User: The target is an anti-sigma factor antagonist from Actinospica: MTPLEVQVDRDRPQAAVVTVRGEIDLTSAPRLREALIPAVEQGTTVLELSGVDFCDSSGLRVLVEAGHTARDGATSLRLAAVSPAVMQVLELVSAVEFFAMFPDVETALKD

The starting nanobody, numbered sequentially, is: QVQLQESGGGLVQPGGSLRLSCAASGSTSGIIEMGWYRQVPGKERELVATITNKGVTKFADSARGRFTISRGNAKNTVYLQMNNLKPEDTAVYYCWSLSLLGRDAETWGQGTQVTVSS

Structure prediction before any mutation:
């Protein structure tokens, strides 16, 4: 079992960068949720997903919740470098257009 | 806001079958996944089965091969067909939905009791 690695970078006071590596499944999704939801509640959050090798409906559920959290709090969730595994799950439910997506963190931070 | 109403629970003998129904109402256009969880008192809710808006299904190991999940014609109703029921299937079964729109991402029904008497 490869544990999910989640890092939160708050060097900028107005934007957090959450970086995720590994597999998002039923067992690991709570770790992602515990990092991501508070970040989105506090402000603009860039979620870097290039290192996500597997994502199932548990991961989709966290992403959808984070999107709602941003809308409720008038903050912004921005997805950077979305991996094929994450993109596939979003496409399966026609949710790609729900999220603001960027090719990398630097581009996501400019806007 | 999405609202979910379950029906079809009840008492059944081991080996029997039940069909649960869940109707979604309210702001249903954003629903991308619906399904069923169950809860035995003193334990956490656990997945039973889900189905996406494109028909992709997922089952807990305990349900695989015995249960079937489907959507109705209008796509705002989901059904759980439970066959070959066992005493360990006794639980409160909750309908669940995930929505891209509306106030809440997840919505839960009030639950319907399924009892399999040995």
């Amino acid at each position: 079992m490869t544990p999910l690695e989640v890092q939160v970078d708050r060097d900028r006071p107005q934007a957090a960068v959450v970086t995720v590596r590994g597999e998002i499944d039923l067992t690991s999704a709570p770790r992602l949720r515990e990092a991501l939801i508070p970040a989105v509640e506090q402000g603009t959050t860039v979620l870097e997903l290039s290192g996500v090798d597997f994502c199932d409906s548990s991961g989709l559920r966290v992403l959808v919740e984070a999107g709602h959290t941003a809308r409720d709090g008038a903050t912004s969730l921005r997805l950077a470098a979305v991996s094929p595994a994450v993109m596939q799950v979003l496409e399966l439910v026609s949710a790609v257009e729900f999220f603001a997506m960027f090719p990398d963190v630097e581009t996501a931070l400019k806007d | 806001q999405v609202q979910l109403q379950e029906s079809g629970g009840g008492l059944v003998q081991p080996g029997g079958s039940l069909r649960l129904s869940c109707a979604a109402s309210g702001s249903t256009s954003g629903i991308i996944e619906m399904g069923w969880y169950r809860q035995v008192p003193g334990k956490e809710r656990e997945l039973v089965a889900t189905i996406t808006n494109k028909g992709v299904t997922k089952f807990a190991d305990s349900a695989r091969g015995r249960f079937t999940i489907s959507r109705g014609n209008a796509k705002n109703t989901v059904y759980l067909q439970m066959n070959n029921l066992k005493p360990e299937d006794t639980a409160v079964y909750y309908c669940w939905s995930l929505s891209l729109l509306g106030r809440d991402a997840e919505t839960w029904g009030q639950g319907t009791q399924v009892t399999v008497s040995s």

Reply: All structures and binding outcomes here are computational predictions, and none has been measured.

User: What do T52Y and K58E in the binder's CDR2 do?

Reply: They are expected to help greatly, giving the current lead. Thr52 packed only against the target's Val93, whereas the larger Tyr52 also reaches Ser57, Leu60 and Leu92 and hydrogen-bonds to Ser57's backbone. Glu58 bonds to that backbone too, though it replaces a salt bridge to the target's Asp56 with a like-charge pairing. The broader contact plausibly outweighs that repulsion.

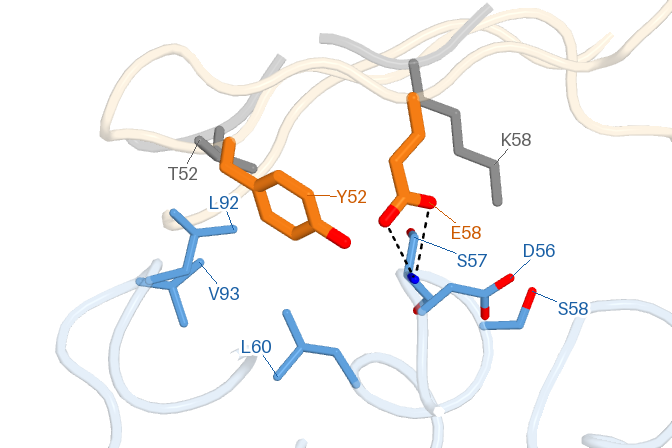
T52Y and K58E near target Asp56, Ser57, Leu60, Leu92 and Val93, with old side chains gray, new ones orange and target residues blue. Each close-up shows one of several predicted models, with close polar atoms joined by dashes; some don't hold up in repeat predictions, and the text doesn't count them.

User: What about N53K and E58D in CDR2, with R103K in CDR3?

Reply: The step is predicted to be neutral, so the lead stands. Lys53 still packs on the target's Val93 but loses Asn53's bond to its backbone, and the shorter Asp58 makes no stable contact. Position 103 stays peripheral. A new backbone bond from binder Lys54 to target Leu92 may compensate.

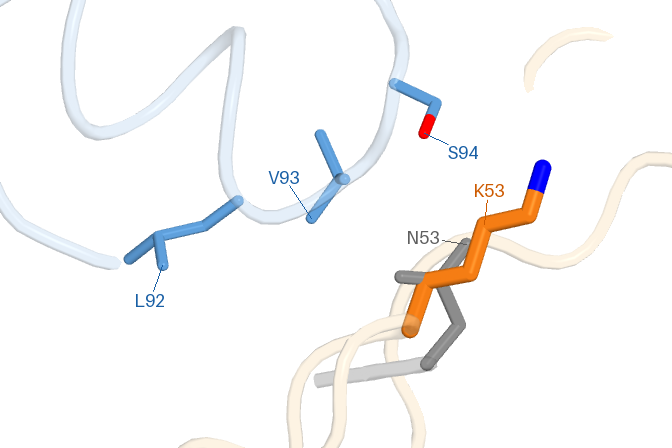
N53K beside target Leu92, Val93 and Ser94.

User: And E58L, with L101S in CDR3?

Reply: This is a much poorer predicted binder. Leucine cannot form Glu58's hydrogen bond and only grazes the target's Ser57, while binder Tyr52 loses target Leu60. Position 101 is marginal either way, so position 58 seems the likelier cause.

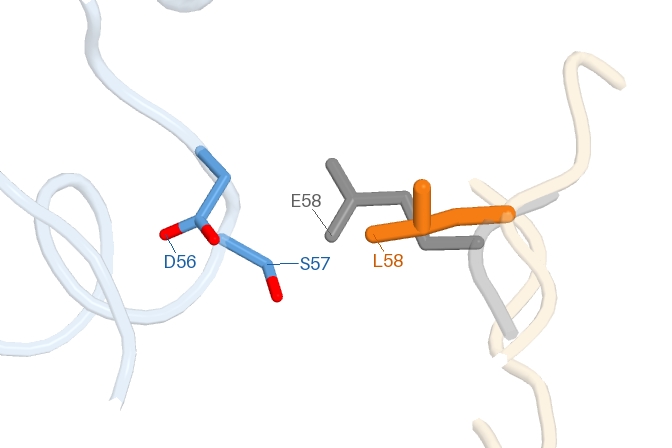
E58L near target Asp56 and Ser57.

User: How do T50N in CDR2 and L100N in CDR3 fare?

Reply: They are expected to hurt. Leu100 packed on the target's helical residues Val64, Ala95 and Phe98, but Asn100 retains only Phe98. A polar amide probably suits this hydrophobic patch poorly. Position 50 just brushes target Ser57 in both designs.

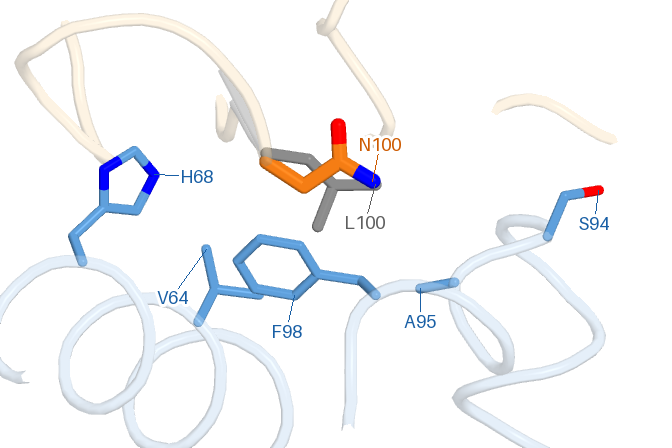
L100N among target Val64, His68, Ala95 and Phe98.

User: Suppose we make Y52L, with L98I in CDR3?

Reply: That is computed to be strongly unfavorable. Leu52 keeps the target's Leu92 and Val93 but, lacking tyrosine's reach and hydroxyl, loses Ser57 and Leu60. Ile98, branched nearer its backbone, holds target Val64 but drops Leu60 and Arg61. Hydrophobicity alone appears insufficient without the shape to match.

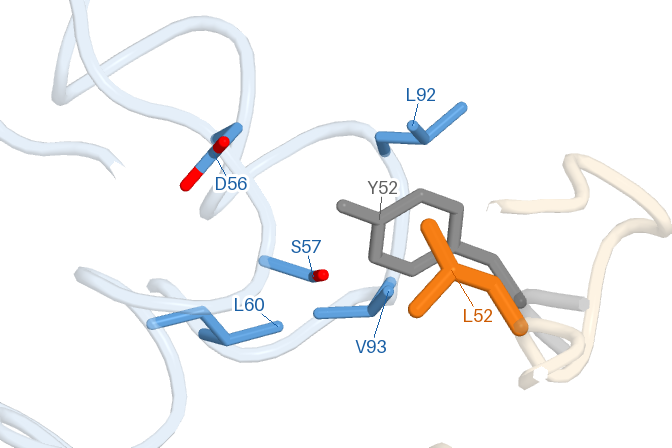
Y52L near target Ser57, Leu60, Leu92 and Val93.

User: What happens with W96Y and G102S in CDR3?

Reply: They are expected to reduce affinity sharply. Trp96 rested against the target's Arg61, which the smaller tyrosine hardly reaches. Ser102 keeps glycine's backbone bond to target His68 but loses the one to Arg71, perhaps because serine restricts the loop. Binder Glu58 also loses its bond to target Ser57.

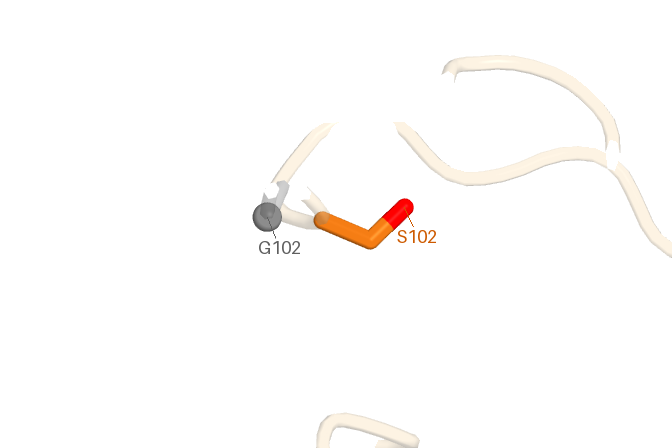
G102S, with no target residue close enough to be drawn.

User: And E58L paired with L100Y?

Reply: The pair is predicted to be highly deleterious. No reliable bound arrangement emerges, so the new contacts are unknown. Leu58 cannot supply glutamate's bond to the target's Ser57, and tyrosine may be too bulky where Leu100 met target Val64, Ala95 and Phe98.

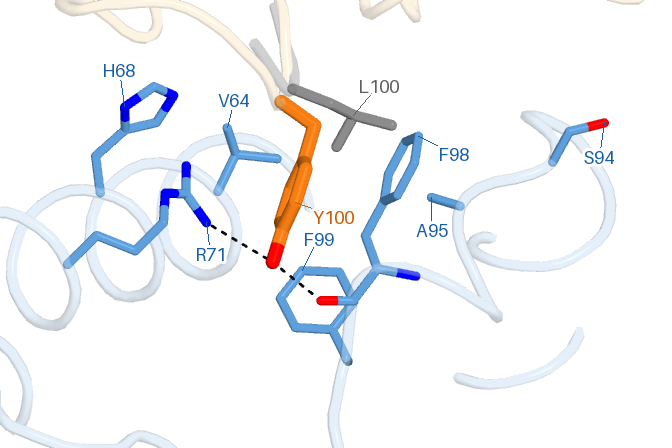
L100Y with target Val64, His68, Ala95 and Phe98.

User: What about W96Y with A105D, also in CDR3?

Reply: These are expected to hurt badly, and the model cannot place the binder with confidence. Ala105 sat against the target's Val64, Glu65 and His68, so aspartate would bring negative charge beside a glutamate. Losing tryptophan's broad ring against target Arg61 could contribute too.

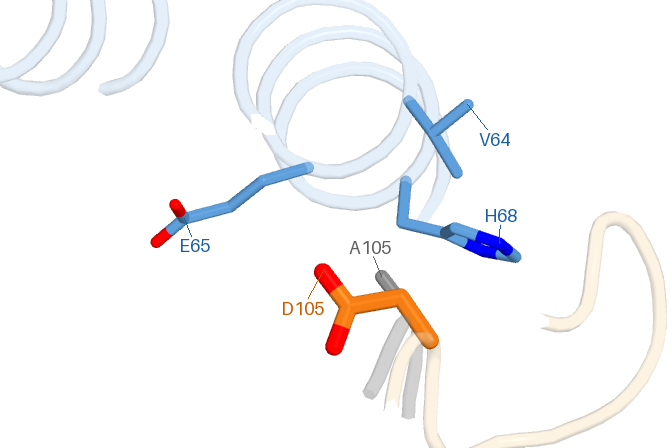
A105D by target Val64, Glu65 and His68.

User: How about E33I in CDR1 with L98F?

Reply: The result is a poorer predicted binder. Ile33 exchanges a hydrogen bond to the target's Ser57 for packing on Ser57 and Leu60. Phe98 keeps target Arg61 and Val64 but misses Leu60, and binder Ser99 loses its backbone bond to target His68. The rigid ring may displace the loop.

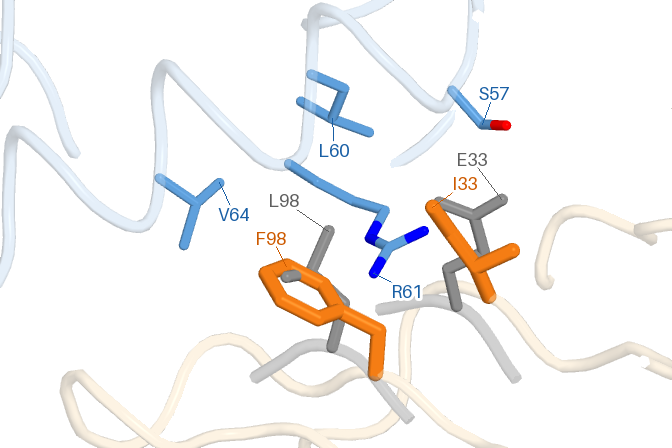
L98F and E33I against target Ser57, Leu60, Arg61 and Val64.

User: What do L98A and E106D in CDR3 do?

Reply: They are computed to be very unfavorable, with no dependable complex to inspect. Alanine is probably too small to span the target's Leu60, Arg61 and Val64 as Leu98 did. Aspartate shortens a side chain that both packed on and salt-bridged target Arg61.

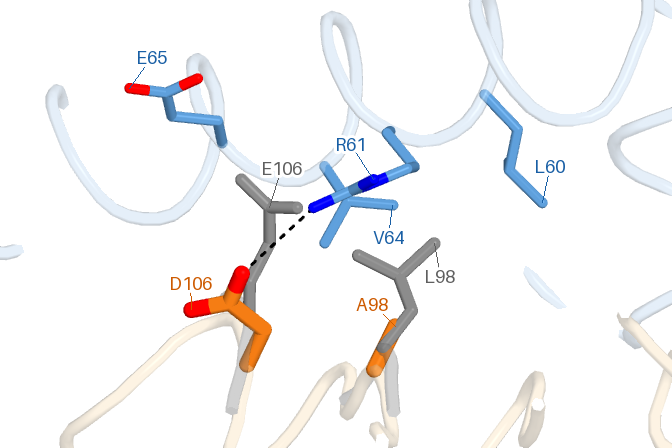
E106D and L98A with target Leu60, Arg61, Val64 and Glu65.

User: And L98V with L100K?

Reply: A large drop in affinity is expected. The binding arrangement is again uncertain, but both replaced leucines packed around the target's Val64. Valine offers less reach, and lysine would carry a charge into the nonpolar patch at target Ala95 and Phe98.

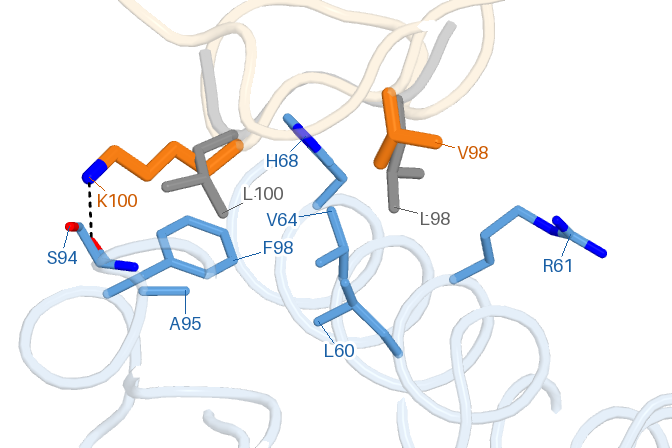
L100K and L98V with target Leu60, Val64, Ala95 and Phe98.

User: What follows from E58P and A105L?

Reply: They are predicted to be strongly deleterious. Pro58 has no lasting contact, giving up glutamate's hold on the target's Ser57. Leu105 meets the same target residues as alanine, yet binder Leu98 loses target Leu60 and Val64. The extra bulk may push CDR3 off the helix.

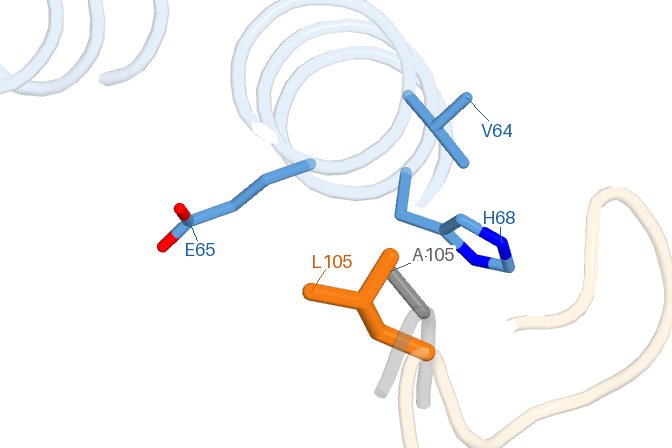
A105L against target Val64, Glu65 and His68.

User: How does Y52K fare with D104E in CDR3?

Reply: The step is expected to hurt. Lys52 hydrogen-bonds to the target's Ser57 and touches Val93, but loses Leu60 and Leu92. A flexible, charged chain probably covers those leucines less well than a ring. Position 104 remains at the fringe, near target His68.

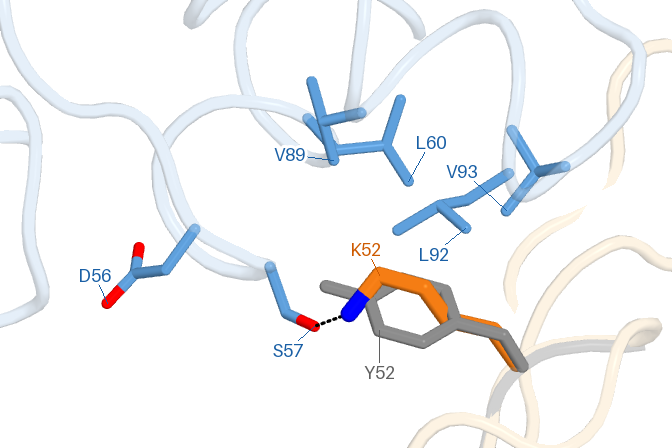
Y52K near target Ser57, Leu60, Leu92 and Val93.

User: What about S99N and L101S in CDR3?

Reply: They are predicted to be beneficial, and this becomes the current lead. Asn99 preserves the backbone bond to the target's His68, while Ser101, like the leucine before it, only skims the surface. Binder Ile32 and Leu100 actually lose some packing, so the contacts do not explain the gain.

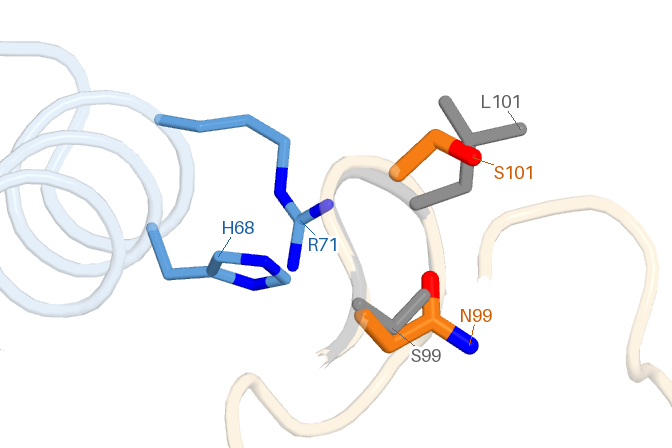
S99N and L101S near target His68 and Arg71.

User: Building on that, what do T50F, Y52H and R103Y do?

Reply: They make a far poorer predicted binder. Phe50 gains packing on the target's Ser57, but His52, smaller than tyrosine, loses Leu60 and Leu92. Tyr103 drops Arg103's backbone bond to target Arg71, and binder Glu58 loses its bond to Ser57's backbone. The added packing seemingly cannot offset these losses.

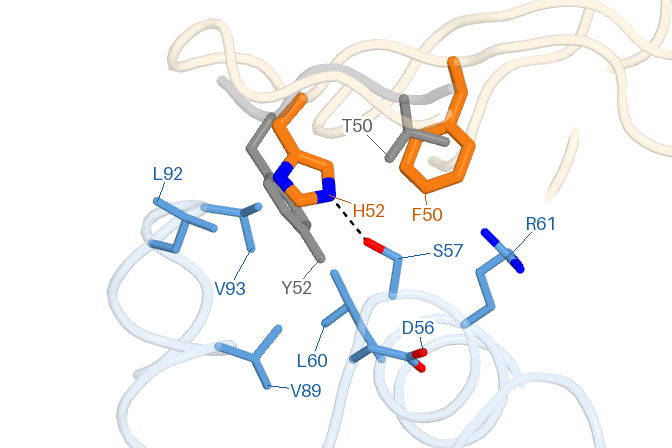
Y52H and T50F near target Ser57, Leu60, Leu92 and Val93.

User: And Y52W, S101Q and A105S?

Reply: Together they are computed to be markedly unfavorable. Trp52 adds packing on the target's Asp56 and Val89 but loses Leu60 and the bond to Ser57's backbone, suggesting that ring size cannot replace tyrosine's fit. Gln101 stays marginal. Ser105 touches target Val64 as well as His68, while binder Gly102 loses its bond to His68.

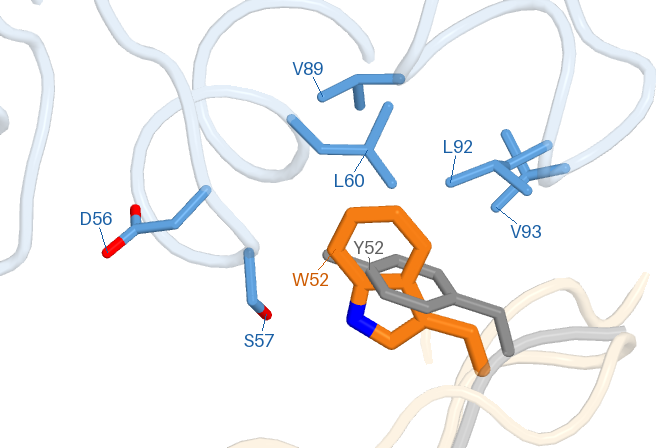
Y52W among target Asp56, Ser57, Leu60, Val89, Leu92 and Val93.

User: What about K54R in CDR2 with E106D?

Reply: They are expected to reduce affinity. Arg54 still packs on the target's Leu92, and trades a bond to Glu91's backbone for bonds to Leu92's backbone and Ser94. Asp106 keeps the salt bridge to target Arg61 but no longer packs against it, so glutamate's extra length may matter.

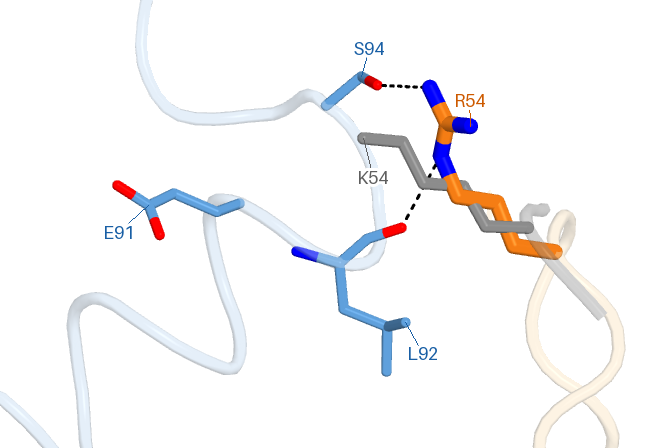
K54R beside target Glu91, Leu92 and Ser94.

User: And E33L, N99S and D104R?

Reply: This step is expected to enhance affinity and becomes the current lead. Leu33 replaces a hydrogen bond to the target's Ser57 with packing on Ser57 and Leu60, and binder Ile32 regains Leu60, although Tyr52 loses it. Ser99 keeps the backbone bond to target His68, which Arg104 only brushes. Nonpolar cover of Leu60 may help, but Ile33 made similar contacts in a poorer design containing L98F, so the credit is uncertain.

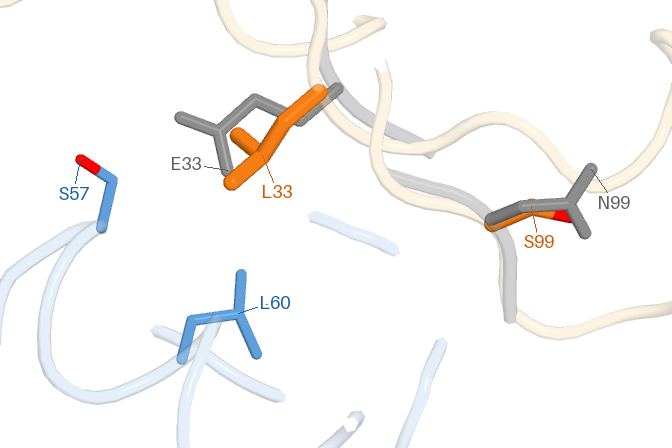
E33L and N99S, with target Ser57 and Leu60.

User: Which design comes out best, and what does this target want?

Reply: That last design, a far better predicted binder than the start, carries E33L, T52Y, K58E, L101S and D104R: QVQLQESGGGLVQPGGSLRLSCAASGSTSGIILMGWYRQVPGKERELVATIYNKGVTEFADSARGRFTISRGNAKNTVYLQMNNLKPEDTAVYYCWSLSLSGRRAETWGQGTQVTVSS

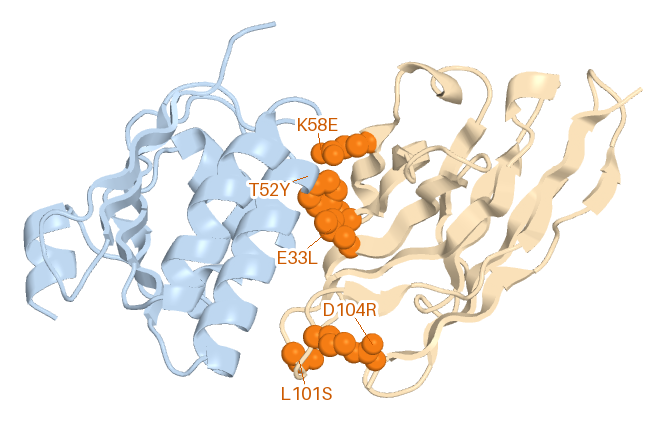
The final complex, with the target pale blue, the binder pale orange and side chains that differ from the start as orange spheres.

Every step combined edits, so individual preferences are inferences. The predictions favor nonpolar cover of the target's Leu60, Val64, Leu92, Val93 and Phe98, supplied by binder Ile32, Leu33, Tyr52, Leu98 and Leu100. Tyrosine at 52 joins that packing to a hydrogen bond with target Ser57. Binder Glu58 bonds there too despite the nearby target Asp56, and aspartate at 58 appears tolerable.

They also favor surrounding the target's Arg61 with binder Tyr37, Trp96 and Glu106, keeping Ala105 small and nonpolar, and retaining Gly102, whose backbone bonds to target His68. Binder positions 101 and 104 make little contact and accept polar side chains.

The changes to avoid, on these predictions, are replacing Tyr52, reshaping Leu98, putting polar or bulky residues at 100 or 105, placing leucine or proline at 58, and shrinking Trp96 or Glu106.